# A nanobody against a RelE/ParE family toxin

The target was a type II toxin-antitoxin system toxin of the RelE/ParE family, from a Planctomycetaceae bacterium. Its site spanned helix, strand and loop residues and was rich in arginines and aromatic rings.

Target sequence: MNVEFHHEATAEVRAAVAFYEAEQVGVGRDLWDEIQATLQRTELNPDGPERVRPKLHRASVRRFPYSVIYGIRGDALWVVAVAHHSRREGYWQSRV

Starting nanobody: EVQLVESGGGLVQAGGSLRLSCVASGITISDDNMAWYRQPPGNERDWVATITDVNTFYADSVKGRFTVSRDNAKNTLYLQMNSLEPEDTATYYCWDTDNNIWGQGTLVTVSS

Structure prediction before any mutation:
Amino acid sequence: MNVEFHHEATAEVRAAVAFYEAEQVGVGRDLWDEIQATLQRTELNPDGPERVRPKLHRASVRRFPYSVIYGIRGDALWVVAVAHHSRREGYWQSRV
Amino acid sequence: EVQLVESGGGLVQAGGSLRLSCVASGITISDDNMAWYRQPPGNERDWVATITDVNTFYADSVKGRFTVSRDNAKNTLYLQMNSLEPEDTATYYCWDTDNNIWGQGTLVTVSS
Repeated sequence: MNVEFHHEATAEVRAAVAFYEAEQVGVGRDLWDEIQATLQRTELNPDGPERVRPKLHRASVRRFPYSVIYGIRGDALWVVAVAHHSRREGYWQSRV
Repeated sequence: EVQLVESGGGLVQAGGSLRLSCVASGITISDDNMAWYRQPPGNERDWVATITDVNTFYADSVKGRFTVSRDNAKNTLYLQMNSLEPEDTATYYCWDTDNNIWGQGTLVTVSS
């Protein structure tokens, strides 16, 4: 299964990784690794994580206060957002 | 039945303290990412704090005043709130992010 990112979700990952790397060298890479692990778990069980819309789910990122908002588009896992817990619920709705 | 039940809310004077509890039943929360949110009257639900297995995280507005913790033996999440301000008035909710369970909330009113 291919993983595809909405361009705003890519921007969110890049900003989050840069933020944590600036706090401490290597922690941005740890965040990236935890996001990748979340996507791998989600590919194995795409219907397990919380449904936030009929076709969208939310999966927790370990160690960090982030969630991955995703759906299935064709045979791809489509990442709509990588959302910090401080963001308003559903702020990503315009991306679908 | 799986439930999260918040308690410890009430009326308190500005500058005061409260400790909120969130007791889980039907699930074990010891390894879960858990969070506190609050909903001020007439407003959207705001993030307050997150606890993971290794770290805690806080909204800027509560940093230094609030402390999130948990007691795995009691299957309970806590929020210690110090130096309370009228702007902290809200219904406080706990959330198990891994199992997607929300509590029903506990009201905190901070009078000036």

Residue numbers run sequentially along each chain rather than following an antibody scheme. All structures and binding effects were computed, and none was tested experimentally. Each variant changed the binder and was compared with the template, the best design up to that point.

## The CDR1 and CDR2 contacts

Serine in place of Asn33 was predicted to impair binding. The asparagine had hydrogen-bonded to the backbone of target Val61. Serine may have been too short to reach, but the variant could not be placed reliably.

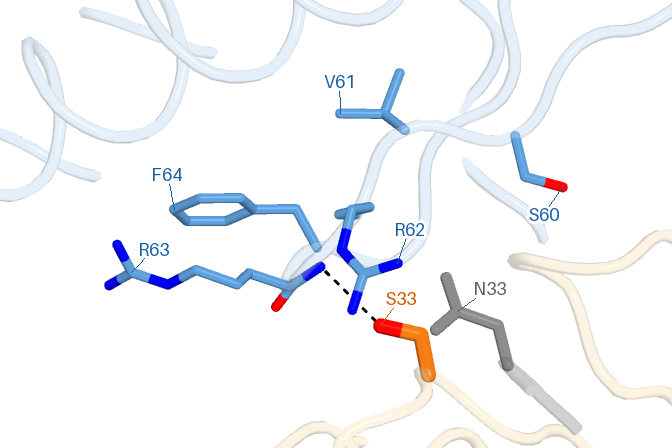
Serine in place of Asn33 near target Val61 and Phe64, with the old side chain gray, the new one orange and target residues blue. These views use one predicted model apiece and draw its polar contacts as dashes; some don't hold up in repeat predictions, and the text doesn't count them.

With asparagine in place of Thr50, leucine in place of Phe57 and threonine in place of Asn100, computed binding fell sharply. On the target, Thr50 had touched Pro65 and His85, Phe57 had lain against Tyr20 and residues 63 to 65, and Asn100 had hydrogen-bonded to Glu50. The pose became uncertain, and no single change could be blamed.

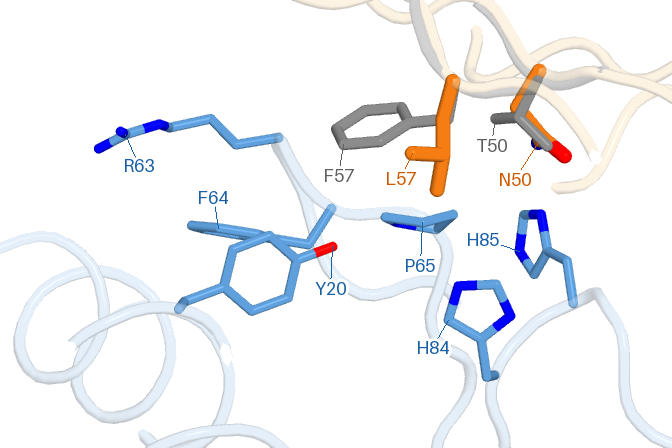
Asparagine at 50 and leucine at 57, overlaid on the template's pose near target Tyr20, Pro65 and His85.

Glutamine in place of Thr50 lowered predicted affinity and left the pose unsettled. Threonine had both packed against and hydrogen-bonded to target His85, a fit that a longer polar side chain perhaps could not reproduce.

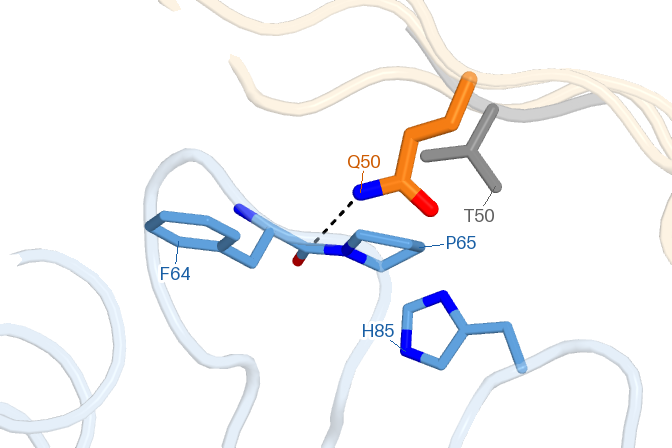
Glutamine in place of Thr50 beside target Pro65 and His85.

Leucine in place of Thr50 made a much poorer predicted binder, again without a dependable pose. It added bulk and removed the hydroxyl that could bond to target His85.

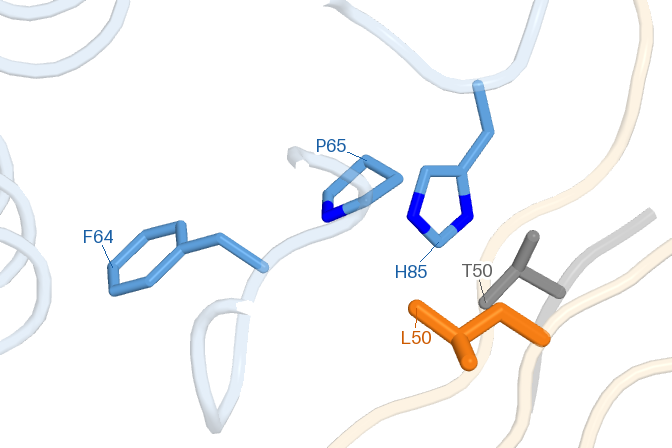
Leucine in place of Thr50 beside target Pro65 and His85.

Tryptophan in place of Thr52 was predicted to impair binding severely. Threonine had rested against target Arg63, where an indole may have been too large, though no trustworthy complex emerged to confirm this.

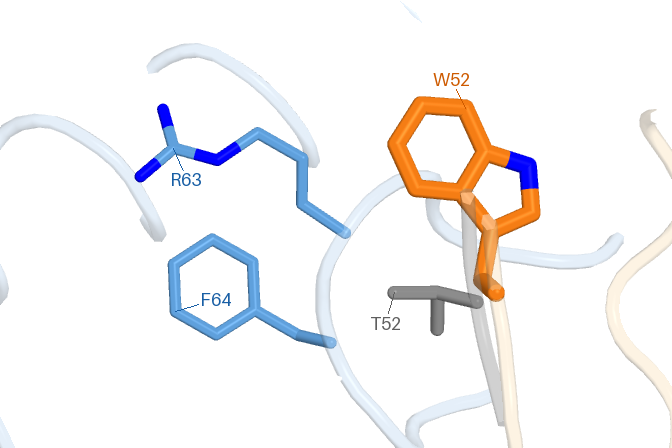
Tryptophan in place of Thr52, overlaid on the template's pose near target Arg63 and Phe64.

Isoleucine in place of Thr52 also sent computed binding far down, with no clear placement. Since isoleucine shares threonine's branching, small size or the hydroxyl probably mattered beside target Arg63.

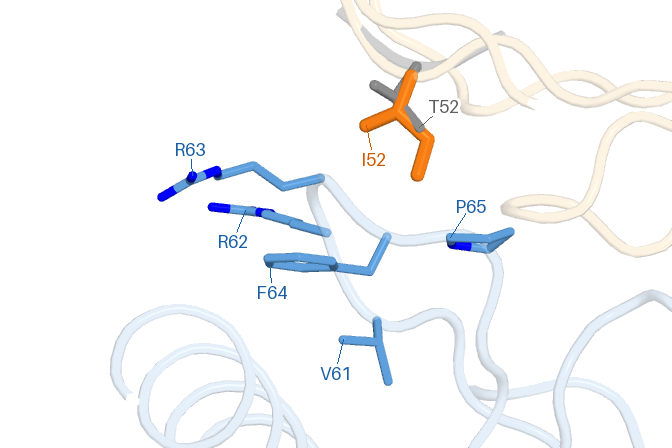
Isoleucine in place of Thr52, overlaid on the template's pose near target Arg63 and Phe64.

## CDR3 at Ser60 and the CDR2 face

Glutamate in place of Asp98 raised predicted affinity, and this variant became the template. Both acids hydrogen-bonded to target Ser60, so the contacts did not explain the gain.

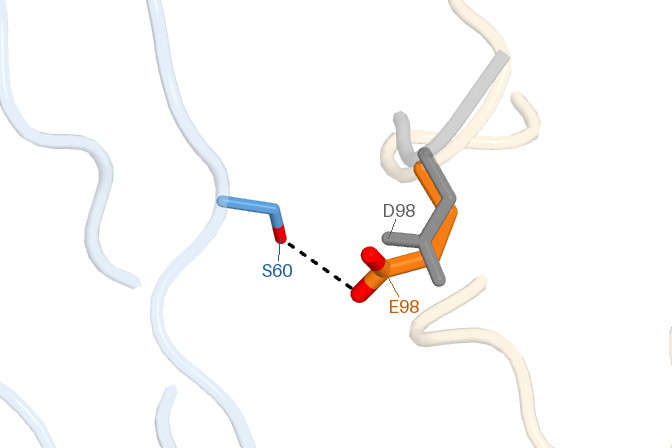
Glutamate in place of Asp98 beside target Ser60.

Glutamate in place of Phe57 lowered predicted affinity greatly. Ring packing against target Tyr20, Phe64 and Pro65 gave way to hydrogen bonds with target Tyr20 and His84. Binder Asp53 gained a salt bridge to target Arg63, while the side chains of binder Thr97 and Glu98 let go of target Ser60. The new polar contacts apparently did not repay these losses.

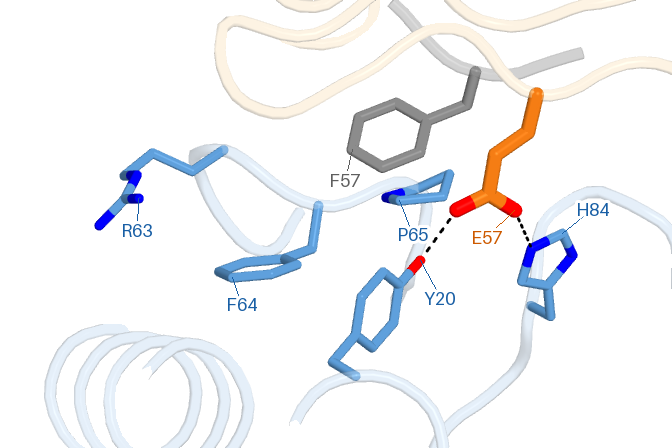
Glutamate in place of Phe57 among target Tyr20, Phe64, Pro65 and His84.

With phenylalanine in place of Thr50, computed binding dropped steeply and the pose was unresolved. A ring that could not replace threonine's hydrogen bond probably also crowded target Pro65 and His85.

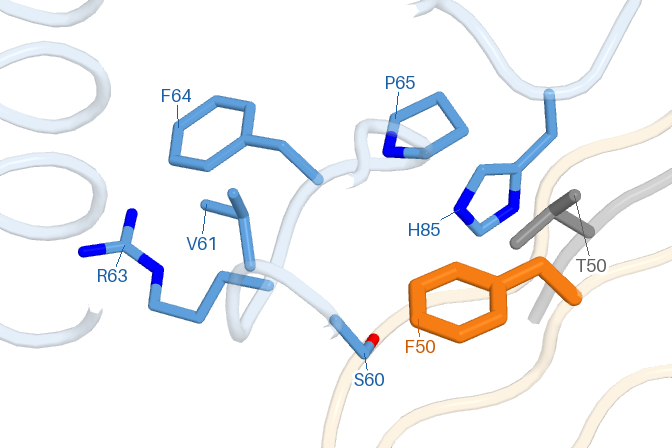
Phenylalanine in place of Thr50 near target Phe64, Pro65 and His85.

Isoleucine in place of Asp53, arginine in place of Val54 and glutamate in place of Phe57 together gave a better predicted binder, which became the template. Ile53 packed against target Arg63, which the aspartate had only grazed. Where valine had leaned on that arginine, Arg54 hydrogen-bonded to its backbone and lay against target Phe64. Glu57 hydrogen-bonded to target Tyr20 while keeping packing there and on target Pro65. Binder Glu98 traded target Ser60 for a salt bridge with target Arg62.

Glu57 alone had been costly, so its new neighbors seemed to compensate, perhaps partly by covering target Phe64. Their separate contributions remained unknown.

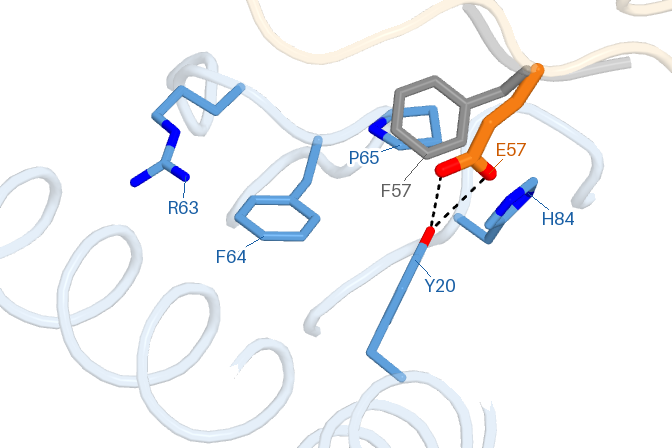
Glutamate in place of Phe57 in the triple variant, among target Tyr20, Phe64 and Pro65.

## Around target Arg58 and His85

Aspartate in place of Thr97 was predicted to improve binding greatly and was carried into the template. Threonine had hydrogen-bonded to target Ser60. Aspartate instead made a salt bridge and a backbone hydrogen bond with target Arg58, and it hydrogen-bonded to and packed against target His85. Binder Trp95 also gained packing on that histidine. A short acid seemed well suited to joining a positive charge and a hydrogen-bonding ring.

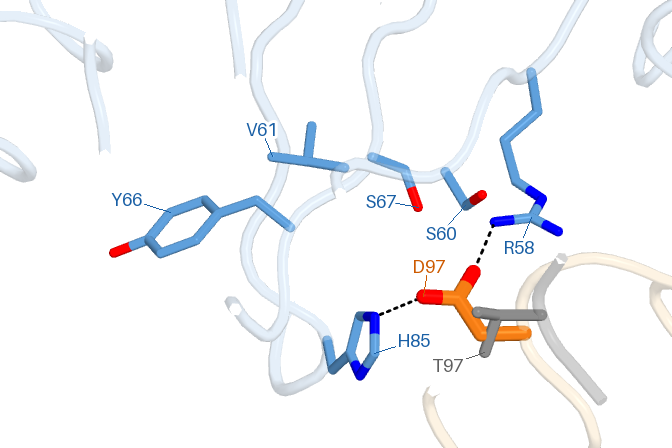
Aspartate in place of Thr97 near target Arg58, Ser60 and His85.

On this template, glutamine in place of Thr50 gave much lower predicted affinity. It kept the hydrogen bond to target His85 and contact with target Pro65, but no longer packed on the histidine. Binder Glu44 lost its salt bridge to target Arg88, and binder Thr52 left target Phe64. The longer side chain may have shifted the whole interface, despite new hydrogen bonds elsewhere.

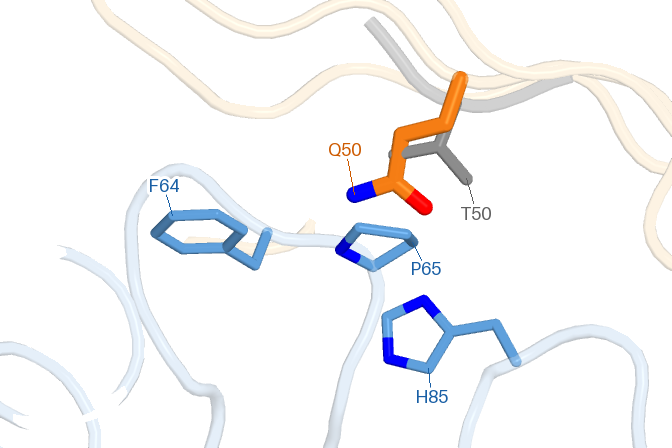
Glutamine in place of Thr50 near target Phe64, Pro65 and His85.

## The Arg63 loop and the CDR3 contacts

Proline in place of Thr52 made a far poorer predicted binder. In this template, threonine hydrogen-bonded to the backbone of target Arg63 and packed against it and target Phe64. Proline, which cannot donate a hydrogen bond, kept only the Arg63 packing. Binder Arg54 also left Phe64 and sat near the like charge of Arg63.

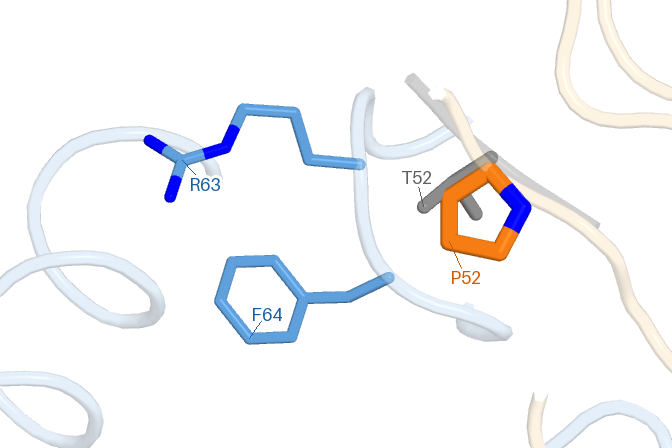
Proline in place of Thr52 beside target Arg63 and Phe64.

Glutamate in place of Ile53, with histidines in place of Asn99 and Asn100, drove computed binding well down. Glu53 still packed on target Arg63, and neither residue at 99 held a lasting target contact. His100 kept the contacts with target Glu50 and added a hydrogen bond to target Arg58. These contacts offered no clear explanation.

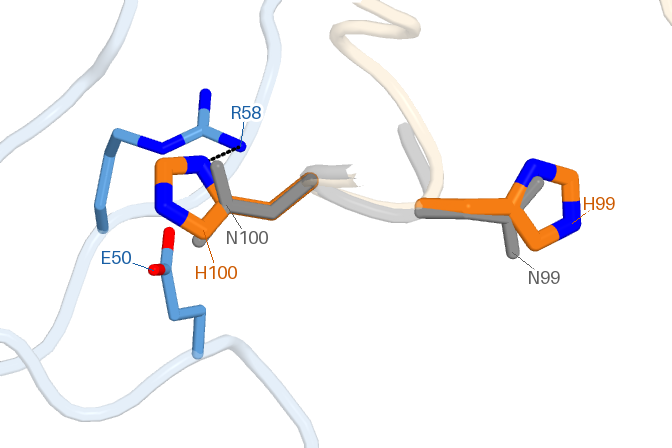
Histidines in place of Asn99 and Asn100, with target Glu50 and Arg58.

Tryptophan in place of Asn33, tyrosine in place of Trp95 and serine in place of Asp97 were together predicted to impair binding heavily. Asn33 had bonded to the backbone of target Val61 and Phe64, and the other two had engaged target Arg58 and His85. With no reliable pose, the causes could not be separated.

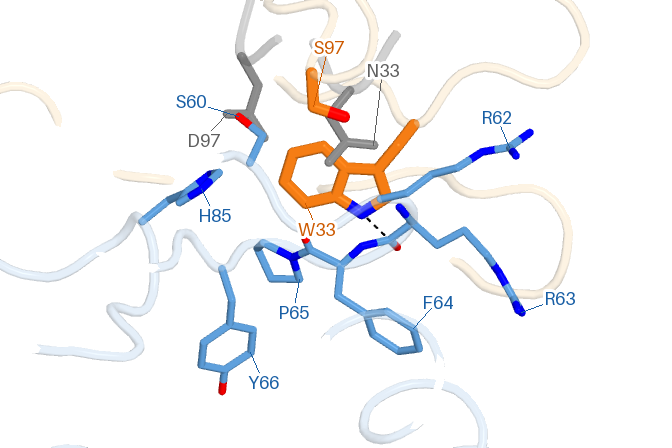
Tryptophan at 33 and serine at 97 near target Ser60, Phe64 and His85.

Predicted affinity was far lower with aspartate in place of Asn33, isoleucine in place of Thr50 and valine in place of Asp97. The placement was doubtful. Any of three losses could have contributed: the amide donor facing the target backbone, the hydroxyl by target His85, or the charge opposite target Arg58.

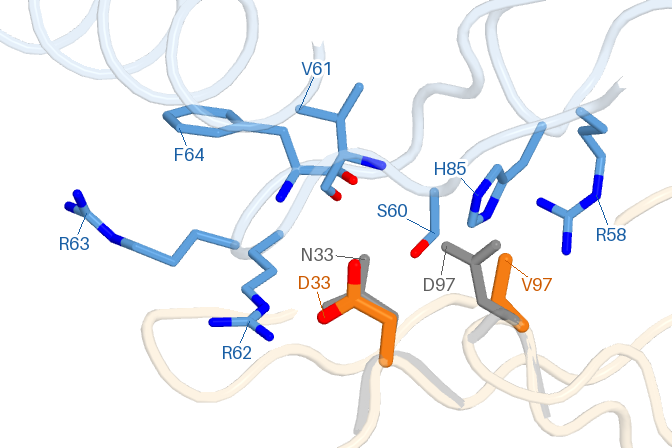
Aspartate at 33 and valine at 97, overlaid on the template's pose near target Arg58, Val61 and His85.

Asparagine in place of Thr52 brought computed binding down. It preserved the packing and backbone hydrogen bond at target Arg63 but not the packing on target Phe64, and binder Arg54 again approached Arg63's positive charge. Hydrogen bonding alone seemed insufficient without threonine's compact shape.

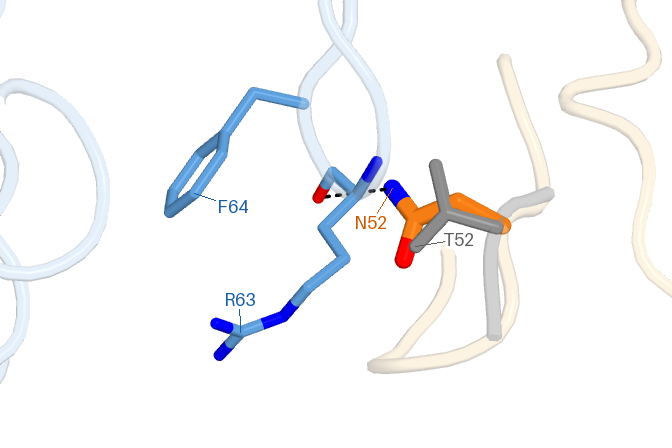
Asparagine in place of Thr52 beside target Arg63 and Phe64.

Tyrosine in place of Asp97 was predicted to weaken binding substantially. The ring packed on target His85 but lost the hydrogen bond to it and both links to target Arg58. This supported the inference that the position needed a small acid.

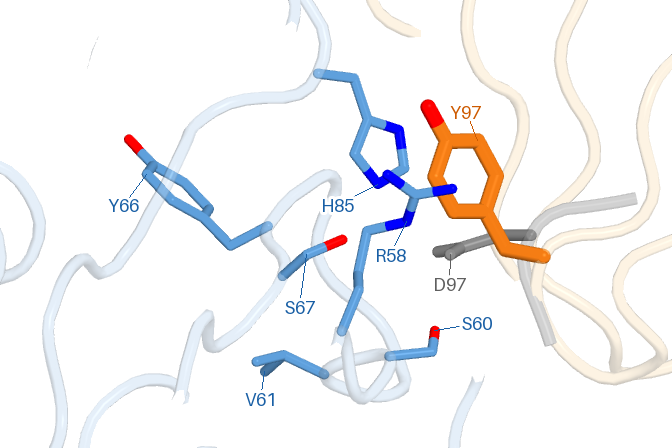
Tyrosine in place of Asp97 near target Arg58 and His85.

## What the target wants

The best design carried Ile53, Arg54, Glu57, Asp97 and Glu98. It was a far better predicted binder than the starting nanobody, with a confidently modeled interface.

Final sequence: EVQLVESGGGLVQAGGSLRLSCVASGITISDDNMAWYRQPPGNERDWVATITIRNTEYADSVKGRFTVSRDNAKNTLYLQMNSLEPEDTATYYCWDDENNIWGQGTLVTVSS

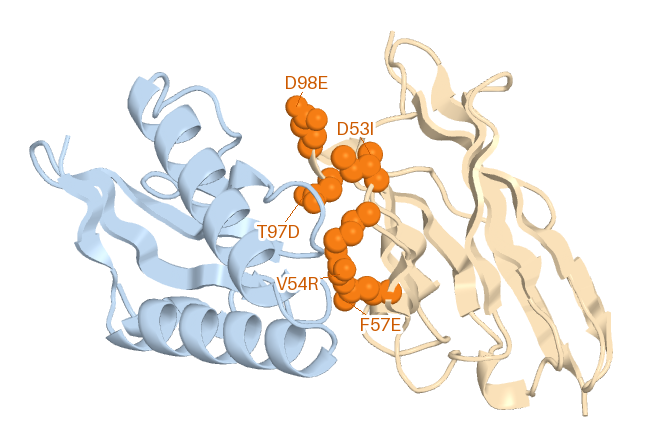
The final complex, with the target pale blue, the binder pale orange and the changed side chains as orange spheres.

The predictions most clearly favored aspartate at binder position 97, joining target Arg58 and His85 with Trp95 alongside. They favored small threonines at binder 50 and 52, each combining a hydrogen bond with close packing, and asparagine at 33 facing the target backbone. Binder Ile53, Arg54 and Glu57 were favored as a set over target Tyr20 and residues 63 to 65. Glutamate was preferred to aspartate at 98, for unclear reasons.

Binder Asn100 held target Glu50, while framework Tyr37, Trp47 and residues 44 to 46 engaged the target's His84 to Arg88 stretch, though none was tested alone. The predictions argued against larger residues at binder 50 or 52, proline at 52, glutamate at 57 by itself, and giving up the charge at 97.